# Nanobody design against a heavy-metal-associated domain

The target is a heavy-metal-associated domain family protein from the Chlorobium/Pelodictyon group. The site spans two helices and neighbouring loops, where hydrophobic side chains lie among acidic ones.

Target sequence: MKQDVRVEGMTCGGCERSVKEALMELEGVLSAEASFLENVVRVDYDPDMISIRAIMSVIVELGFRVVP

Starting nanobody: QVQLVESGGGLVQAGDSLRLSCAASGRTDSIFVIAWFRQAPGKEREFVAAIFWSLGGEYYADSVRGRFTISKDNAKNTVNLRMNSLKSEDTAIYYCAAKLRRSSLRLRSEEAYDYWGQGTQVTVSS

Folding the sequences together gives this model.
């Protein structure tokens, strides 16, 4: 399942890499890409294994804000 | 300063359902993640499922995908694991664990968790 998550607070490529690496450690996340220029995190995940709310929780715990 | 008490274990037959509960007390406002792990005789302790305390996001091991459901009862500071379609390979001691530290997102690793319960036995006979 593919979904875009609106994310504020990423300011550089290092933020993008941190988000990608953290999400890719979660089993059930098939791919993750972050763009600080577009304020988006794009995930492809298995919704039977991991919820979008768990993905959002990881992003928030890294210090970024998830926007509706 | 977080105490975890598991309950609900027992002996069931293959195909049955069982509900485990993990009651948290103490500094529960400091909890980041609650997880269930299990350990079968002669095997390493393995991750089962986790729930993020504040947002309630769920995370499952592949081996329990579609069969187990983790949930949180905010009013009682209790995390539940509903186990459906139980198999003999689900036989294990089930442990509840709490992660307070927000660094390291290796949620499947035992080392990520700060507090552990005593465990509850689940036995699935065929």
């Amino acid at each position: 399942m593919k979904q875009d998550v609106r994310v504020e607070g990423m300011t550089c490529g290092g933020c993008e890499r941190s988000v990608k690496e953290a999400l890719m450690e979660l089993e059930g996340v098939l791919s993750a890409e972050a763009s600080f220029l577009e304020n988006v995190v794009r995930v492809d995940y298995d919704p039977d294994m991991i919820s979008i709310r768990a993905i959002m929780s990881v992003i928030v715990e890294l210090g970024f804000r998830v926007v509706p | 300063q977080v105490q975890l008490v598991e309950s609900g274990g027992g002996l069931v037959q293959a195909g049955d359902s069982l509900r485990l509960s993990c009651a948290a007390s103490g500094r529960t406002d400091s909890i980041f993640v609650i997880a269930w792990f299990r350990q079968a005789p002669g095997k390493e302790r393995e991750f089962v499922a986790a729930i993020f305390w504040s947002l309630g996001g769920e995370y499952y091991a592949d081996s329990v995908r579609g069969r187990f459901t983790i949930s949180k009862d905010n009013a009682k500071n209790t995390v539940n694991l509903r186990m459906n379609s139980l198999k003999s390979e689900d036989t294990a001691i089930y442990y509840c664990a709490a992660k307070l530290r927000r660094s390291s997102l290796r949620l499947r690793s035992e080392e990520a968790y700060d507090y552990w319960g005593q465990g509850t036995q689940v036995t699935v006979s065929s």

Residues are numbered sequentially along each chain, not by an antibody scheme. All structures and effects on binding here are a model's predictions, presumably reasonable but not measured.

At the start, the binder's CDR2 lies against the target's Ile50 to Val58, and framework residues Tyr60 and Arg65 meet the loop around target Met49. CDR1 reaches target Glu61, while CDR3 spans Ala22, Glu27, Val58 and Glu61. Each mutant is made from and compared with the incumbent, the best design so far.

## 1. L55G and Y59K

With L55G and Y59K in CDR2, predicted binding is much weaker. In the incumbent, Leu55 rests against target Met56 and Ser57, while Tyr59 contacts Ile50 and hydrogen-bonds to the Glu27 backbone. The mutant has no reliable placement. Both edits remove hydrophobic surface, so either could be responsible.

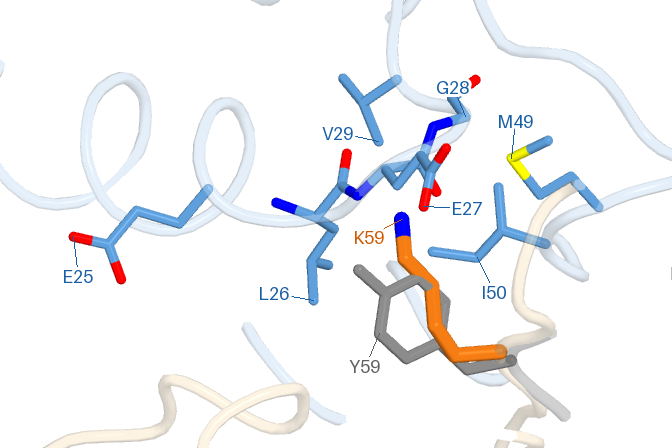
Y59K overlaid on the incumbent's pose near target Glu27 and Ile50, with the old side chain gray, the new one orange and target residues blue. Dashes in these pictures mark polar contacts in a single prediction; a bond that most other predictions lack is treated as absent in the text.

## 2. E110P

E110P in CDR3 leaves predicted binding about the same. Neither glutamate nor proline keeps a contact with the target, and the loop appears to tolerate the stiffer residue. The incumbent stays.

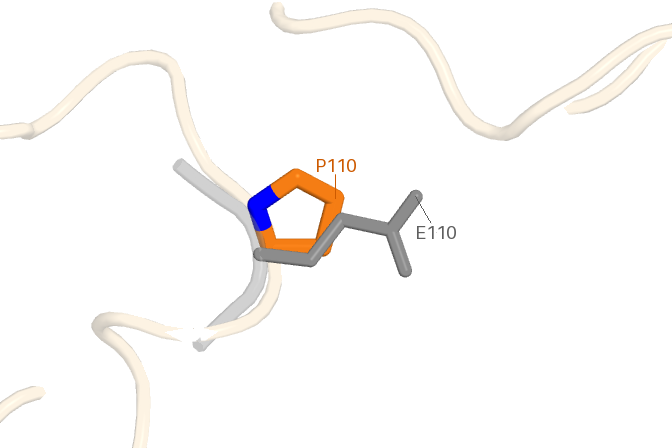
E110P, with no target residue close enough to draw.

## 3. L105Q and R108E

The CDR3 pair L105Q and R108E ranks far lower. Leu105 normally touches target Ala22 and Val58, and Arg108 forms a salt bridge with Glu27. The mutant cannot be docked with confidence. It puts a polar group on a hydrophobic patch and an acid beside an acid, both plausible penalties.

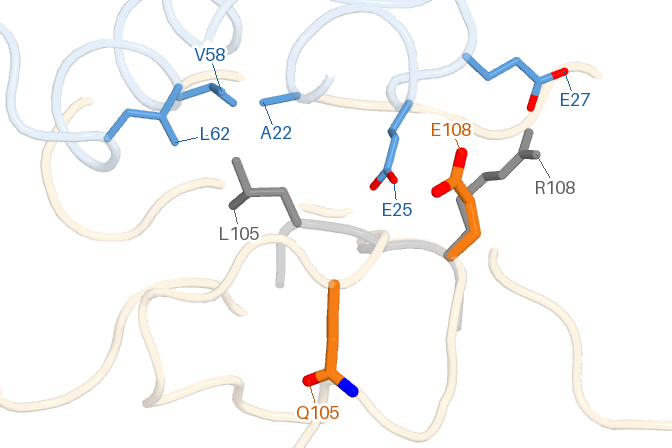
L105Q and R108E overlaid on the incumbent's pose, near target Ala22, Glu27 and Val58.

## 4. L107Q

L107Q in CDR3 is predicted to diminish binding. Leu107 only grazes target Leu26, yet with glutamine the pose becomes uncertain. So light a contact explains little; the leucine may also support the loop's shape.

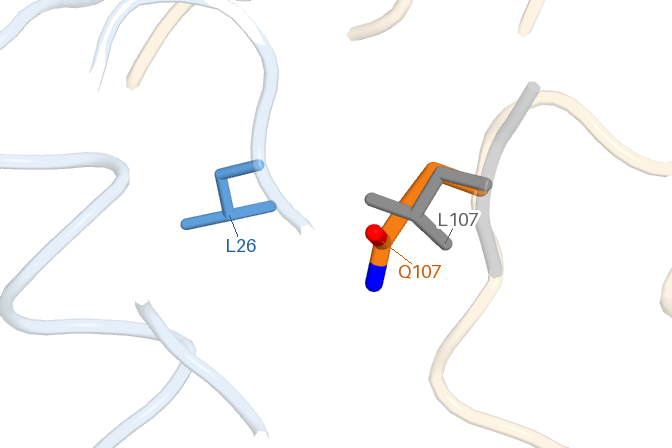
L107Q beside target Leu26.

## 5. G57S and Y59R

Combining G57S and Y59R in CDR2 has a strongly negative predicted effect. Gly57 sits just off target Ser51, Arg53 and Ala54, where a side chain may not fit, and arginine replaces the ring that meets Glu27 and Ile50. No dependable pose emerges, and this mutant cannot separate the two effects.

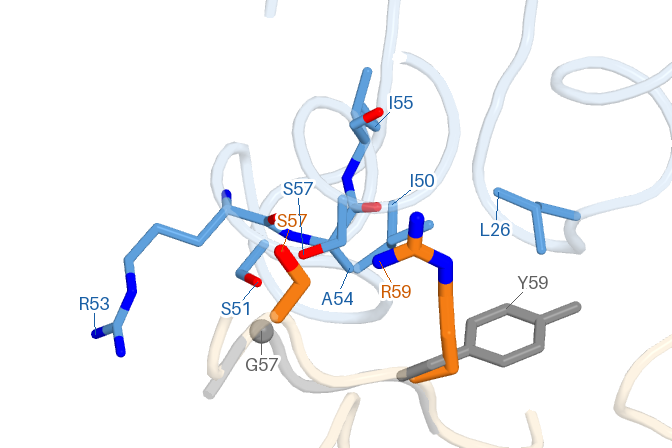
G57S and Y59R overlaid on the incumbent's pose, near target Ile50, Ser51 and Ala54.

## 6. F32K and L107W

F32K in CDR1 with L107W in CDR3 is expected to hurt badly. The incumbent's Phe32 leans on target Glu61, and Leu107 skims Leu26. Lysine could in principle pair with Glu61, but the complex is no longer well defined. The lost phenyl ring or the tryptophan's bulk might account for this.

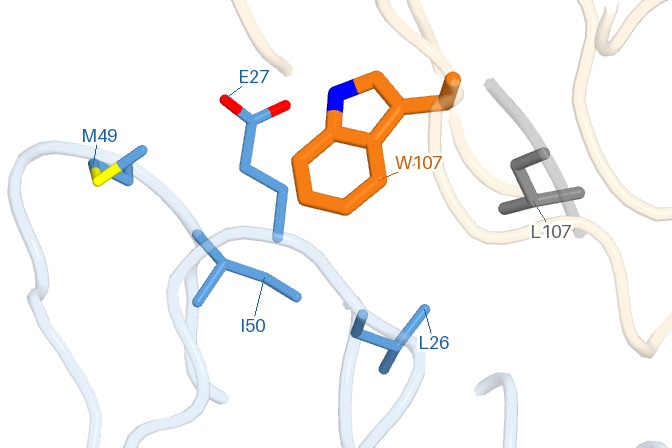
L107W near target Leu26, Glu27 and Ile50.

## 7. G57Q and R106Y

The mutant carrying G57Q in CDR2 and R106Y in CDR3 ranks much lower and has no trustworthy pose. Glutamine may crowd the space by target Ala54, while tyrosine removes a positive charge that lightly touches Glu25. Both substitutions at Gly57 come with a second edit, so the case for glycine is only suggestive.

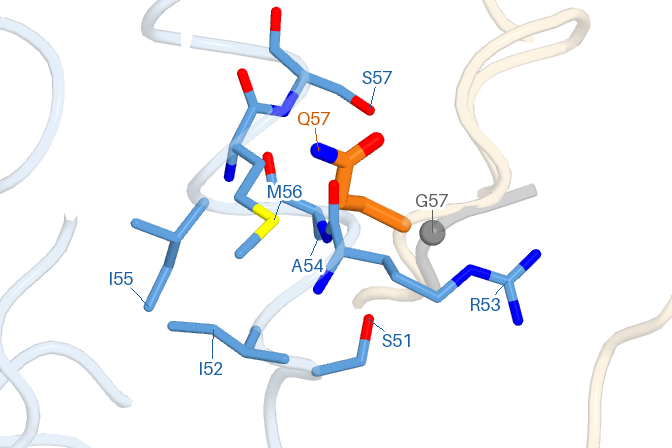
G57Q overlaid on the incumbent's pose, near target Ser51, Arg53 and Ala54.

## 8. L55F

L55F in CDR2 makes no appreciable difference to predicted binding. Like leucine, phenylalanine lies against target Met56 and Ser57 and keeps the backbone hydrogen bond to Arg53, though binder Leu105 loses touch with Val58. The position seems to have room for a larger hydrophobic group without rewarding it. Leu55 stays.

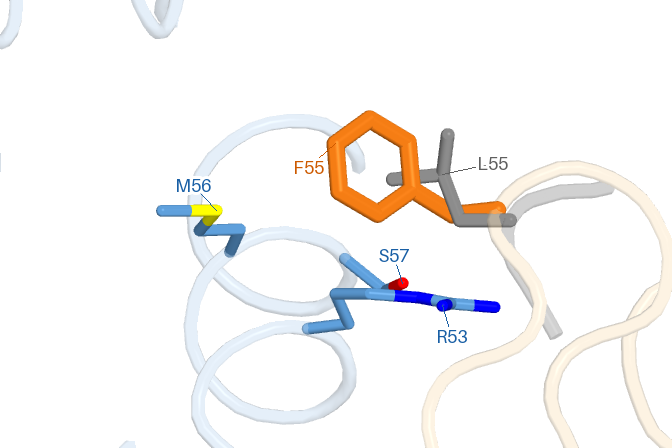
L55F beside target Arg53, Met56 and Ser57.

## 9. E110P and D114N

Together, E110P and D114N in CDR3 are predicted to boost binding, and this mutant becomes the incumbent. Neither position holds a target contact before or after. Elsewhere, the backbone of binder Arg102 gains a hydrogen bond to Glu61, and Leu105 trades Val58 for Glu61 and Leu62.

Since E110P alone is neutral, D114N probably contributes, by itself or with the proline. Removing acids may reshape the loop or reduce repulsion from this acidic site.

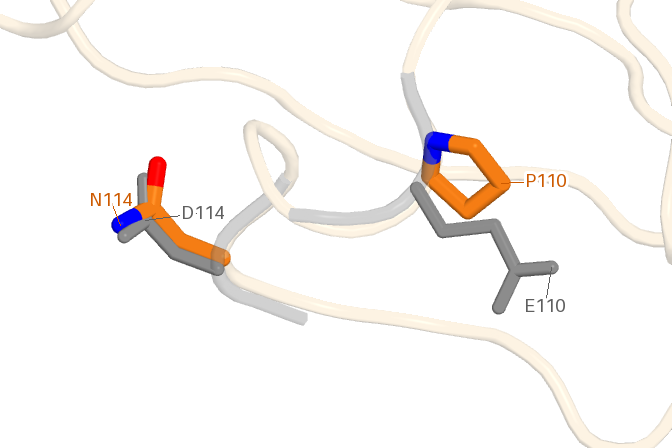
E110P and D114N, with no target residue near enough to show.

## 10. S54D and R102S

Predicted binding is weaker with S54D in CDR2 and R102S in CDR3. Position 54 stays off the target, while Ser102 only brushes Glu61, losing Arg102's backbone hydrogen bond. Binder Glu58 gains a hydrogen bond to Ser51, apparently too little to compensate. Both edits make the binder more negative, which may suit this surface poorly.

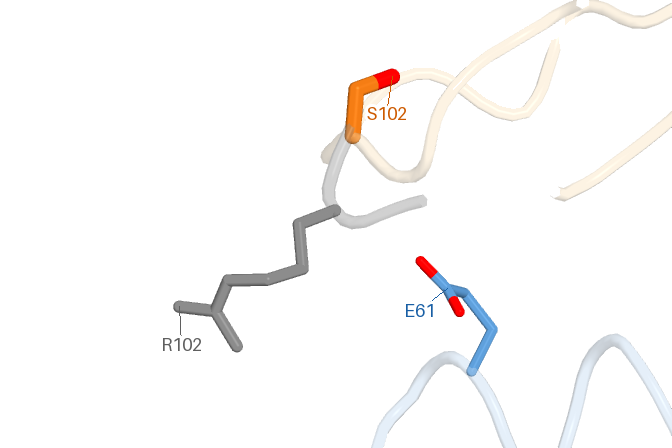
R102S beside target Glu61.

## 11. G56H

G56H in CDR2 is predicted to diminish binding sharply. Gly56 makes only glancing contact with target Arg53, and the histidine mutant finds no convincing pose. The loop may need glycine's backbone freedom, or lack room for a ring.

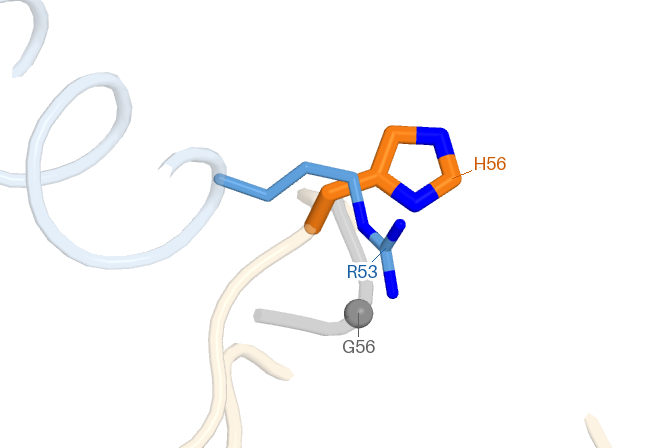
G56H overlaid on the incumbent's pose beside target Arg53.

## 12. Y59S and R102Y

Y59S in CDR2 with R102Y in CDR3 ranks far lower. Tyr59 covers target Leu26, Glu27 and Ile50 and bonds to the Glu27 backbone; serine instead bonds to the Met49 backbone. Tyr102 loses the hold on Glu61.

Binder Tyr60, Asp62 and Arg65 also lose their packing against Met49. New contacts from Gly56 to target Ser57 and from Leu105 to Ala22 suggest a shifted, less favorable fit.

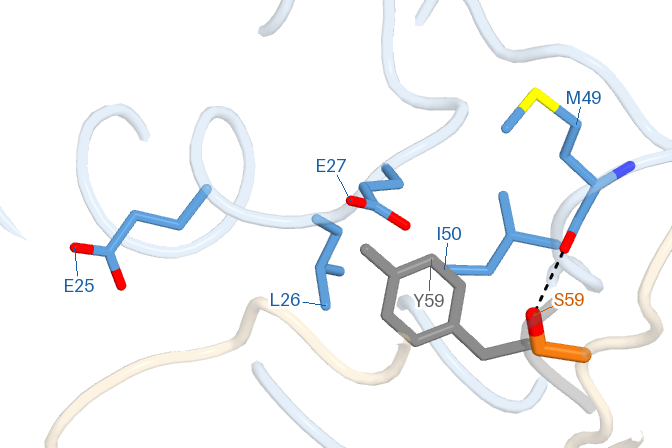
Y59S near target Leu26, Glu27, Met49 and Ile50.

## 13. Y59R

On its own, Y59R has a strongly negative predicted effect. The tyrosine's contacts with target Leu26, Glu27 and Ile50 give way to an unresolved pose. A positive charge near Glu27 seems a poor substitute for a ring that covers hydrophobic residues and presents a hydroxyl to the backbone. The same loss could explain the lysine and serine mutants.

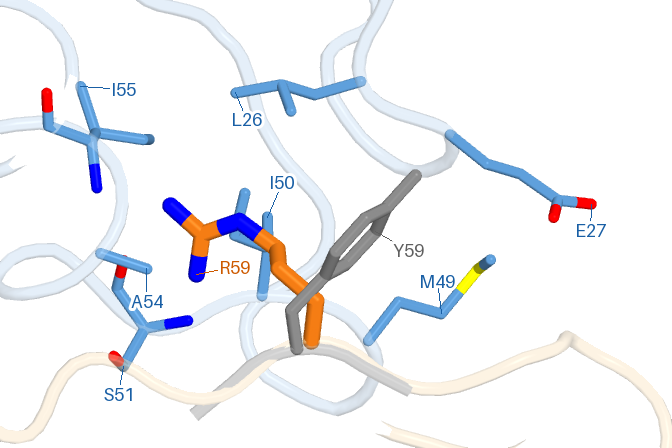
Y59R overlaid on the incumbent's pose, near target Leu26, Glu27 and Ile50.

## 14. E58K

E58K in CDR2 is expected to hurt severely, and its placement is uncertain. Glu58 hydrogen-bonds to target Ser51 through its backbone, which lysine could also do. The side chain therefore seems to matter, perhaps because a positive charge sits badly near target Arg53.

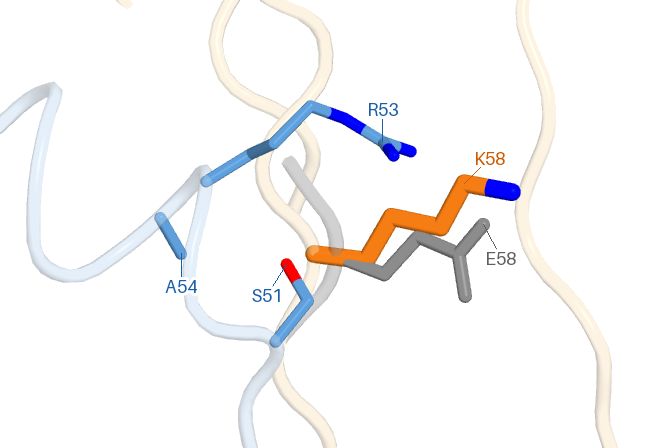
E58K overlaid on the incumbent's pose, near target Ser51 and Arg53.

## 15. L55I and Y59R

With L55I and Y59R, predicted binding is far weaker. Leu55's contacts with target Arg53 and Ser57 and Tyr59's with Leu26, Glu27 and Ile50 are replaced by no credible pose. Y59R alone is enough for such a drop, so little can be inferred about isoleucine.

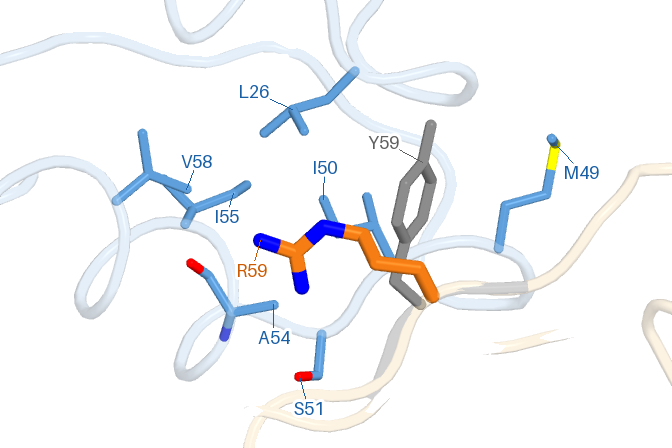
Y59R overlaid on the incumbent's pose, near target Leu26 and Ile50.

## 16. E58D and A112S

E58D in CDR2 with A112S in CDR3 ranks higher, and both edits carry forward. Asp58 keeps the backbone bonds to target Ser51 and adds one from its side chain, while position 112 remains away from the target. Binder Leu55 regains Met56, although Arg108 loses its packing and salt bridge with Glu27.

The shorter acid may place its carboxylate better for Ser51, but neither edit is tested alone.

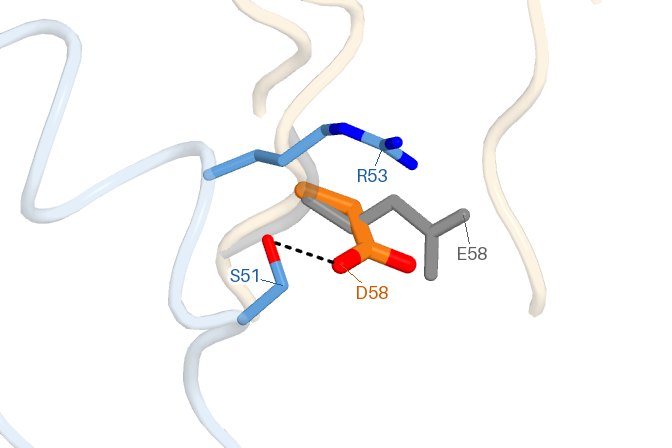
E58D beside target Ser51 and Arg53.

## 17. V33A

The predicted effect of V33A in CDR1 is positive, making this the new incumbent. Neither valine nor alanine keeps a target contact. Binder Gly56 gains a backbone hydrogen bond to Ser57, and Leu107 loses its packing against Leu26. A smaller side chain may let neighbouring loops settle differently, though the contacts do not establish this.

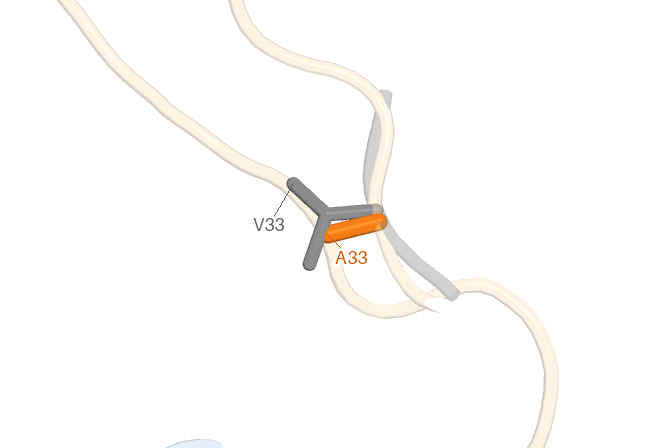
V33A, with no target residue within drawing range.

## 18. K99L

K99L in CDR3 is expected to help and is kept. Position 99 has no lasting target contact with either residue. Binder Leu105 recovers Val58, while Gly56 loses its bond to Ser57 and Arg65 its packing against Asp48. Leucine may support the base of CDR3. Since a positive charge is removed, net charge alone cannot explain the predicted gains.

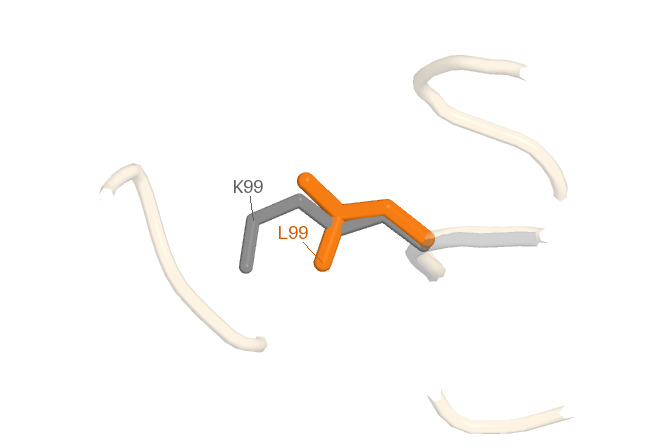
K99L, with no target residue close enough to appear.

## 19. L107N

L107N ranks far lower. Leu107 has only marginal contact with target Leu26, but asparagine leaves the binder without a settled pose. As with glutamine, a polar replacement may remove hydrophobic support for CDR3.

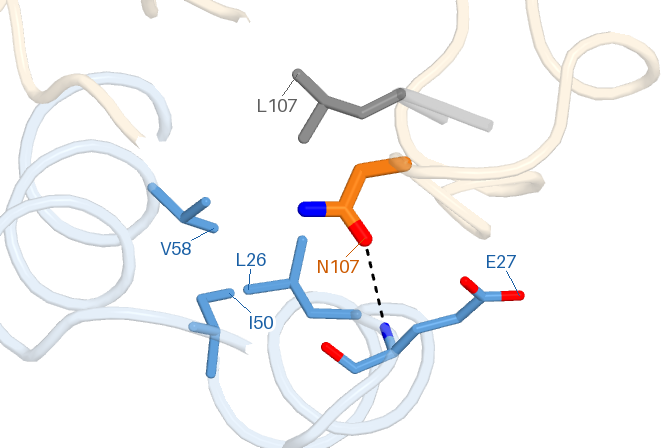
L107N near target Leu26, Glu27, Ile50 and Val58.

## The resulting design

The best design overall is mutant 18, carrying V33A, E58D, K99L, E110P, A112S and D114N. It ranks far higher than the start, and its predicted interface is confident. Of the edited residues, only Asp58 steadily contacts the target.

Final sequence: QVQLVESGGGLVQAGDSLRLSCAASGRTDSIFAIAWFRQAPGKEREFVAAIFWSLGGDYYADSVRGRFTISKDNAKNTVNLRMNSLKSEDTAIYYCAALLRRSSLRLRSPESYNYWGQGTQVTVSS

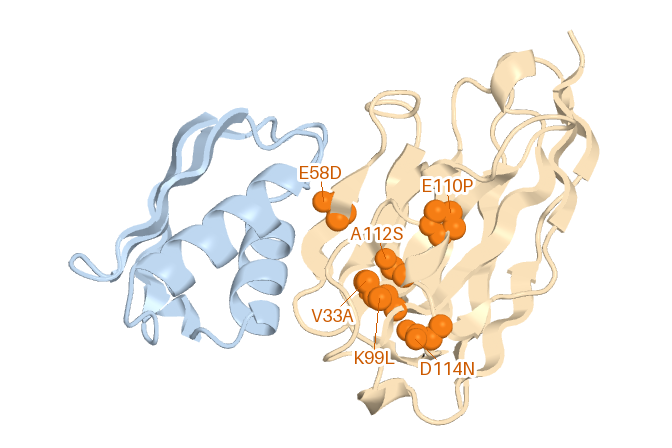
The final complex, with the target pale blue, the binder pale orange and side chains that differ from the start as orange spheres.

## What this target wants from a binder

The predictions favor a CDR2 with tyrosine at 59, covering target Leu26, Glu27 and Ile50, and an acid at 58, probably aspartate, bonded to Ser51. Leucine or phenylalanine suits position 55, against Met56 and Ser57. Glycine is favored at 56 and, less certainly, at 57.

Around this core, binder Phe32 and Phe52 cover the helix bearing target Ser57. Tyr60, Asp62 and Arg65 hold Met49, and Arg65 pairs with Asp46 and Asp48. In CDR3, hydrophobic Leu105 meets Val58, Glu61 and Leu62, Arg102 bonds through its backbone to Glu61, and Arg108 again pairs with Glu27. These roles rest on modelled contacts or paired edits, so their individual weight is uncertain.

The predictions argue against replacing Tyr59, placing lysine at 58, adding bulk at 56 or making Leu107 polar. They favor preserving the contact residues while tuning those behind them, as with alanine at 33, leucine at 99 and proline at 110 together with asparagine at 114.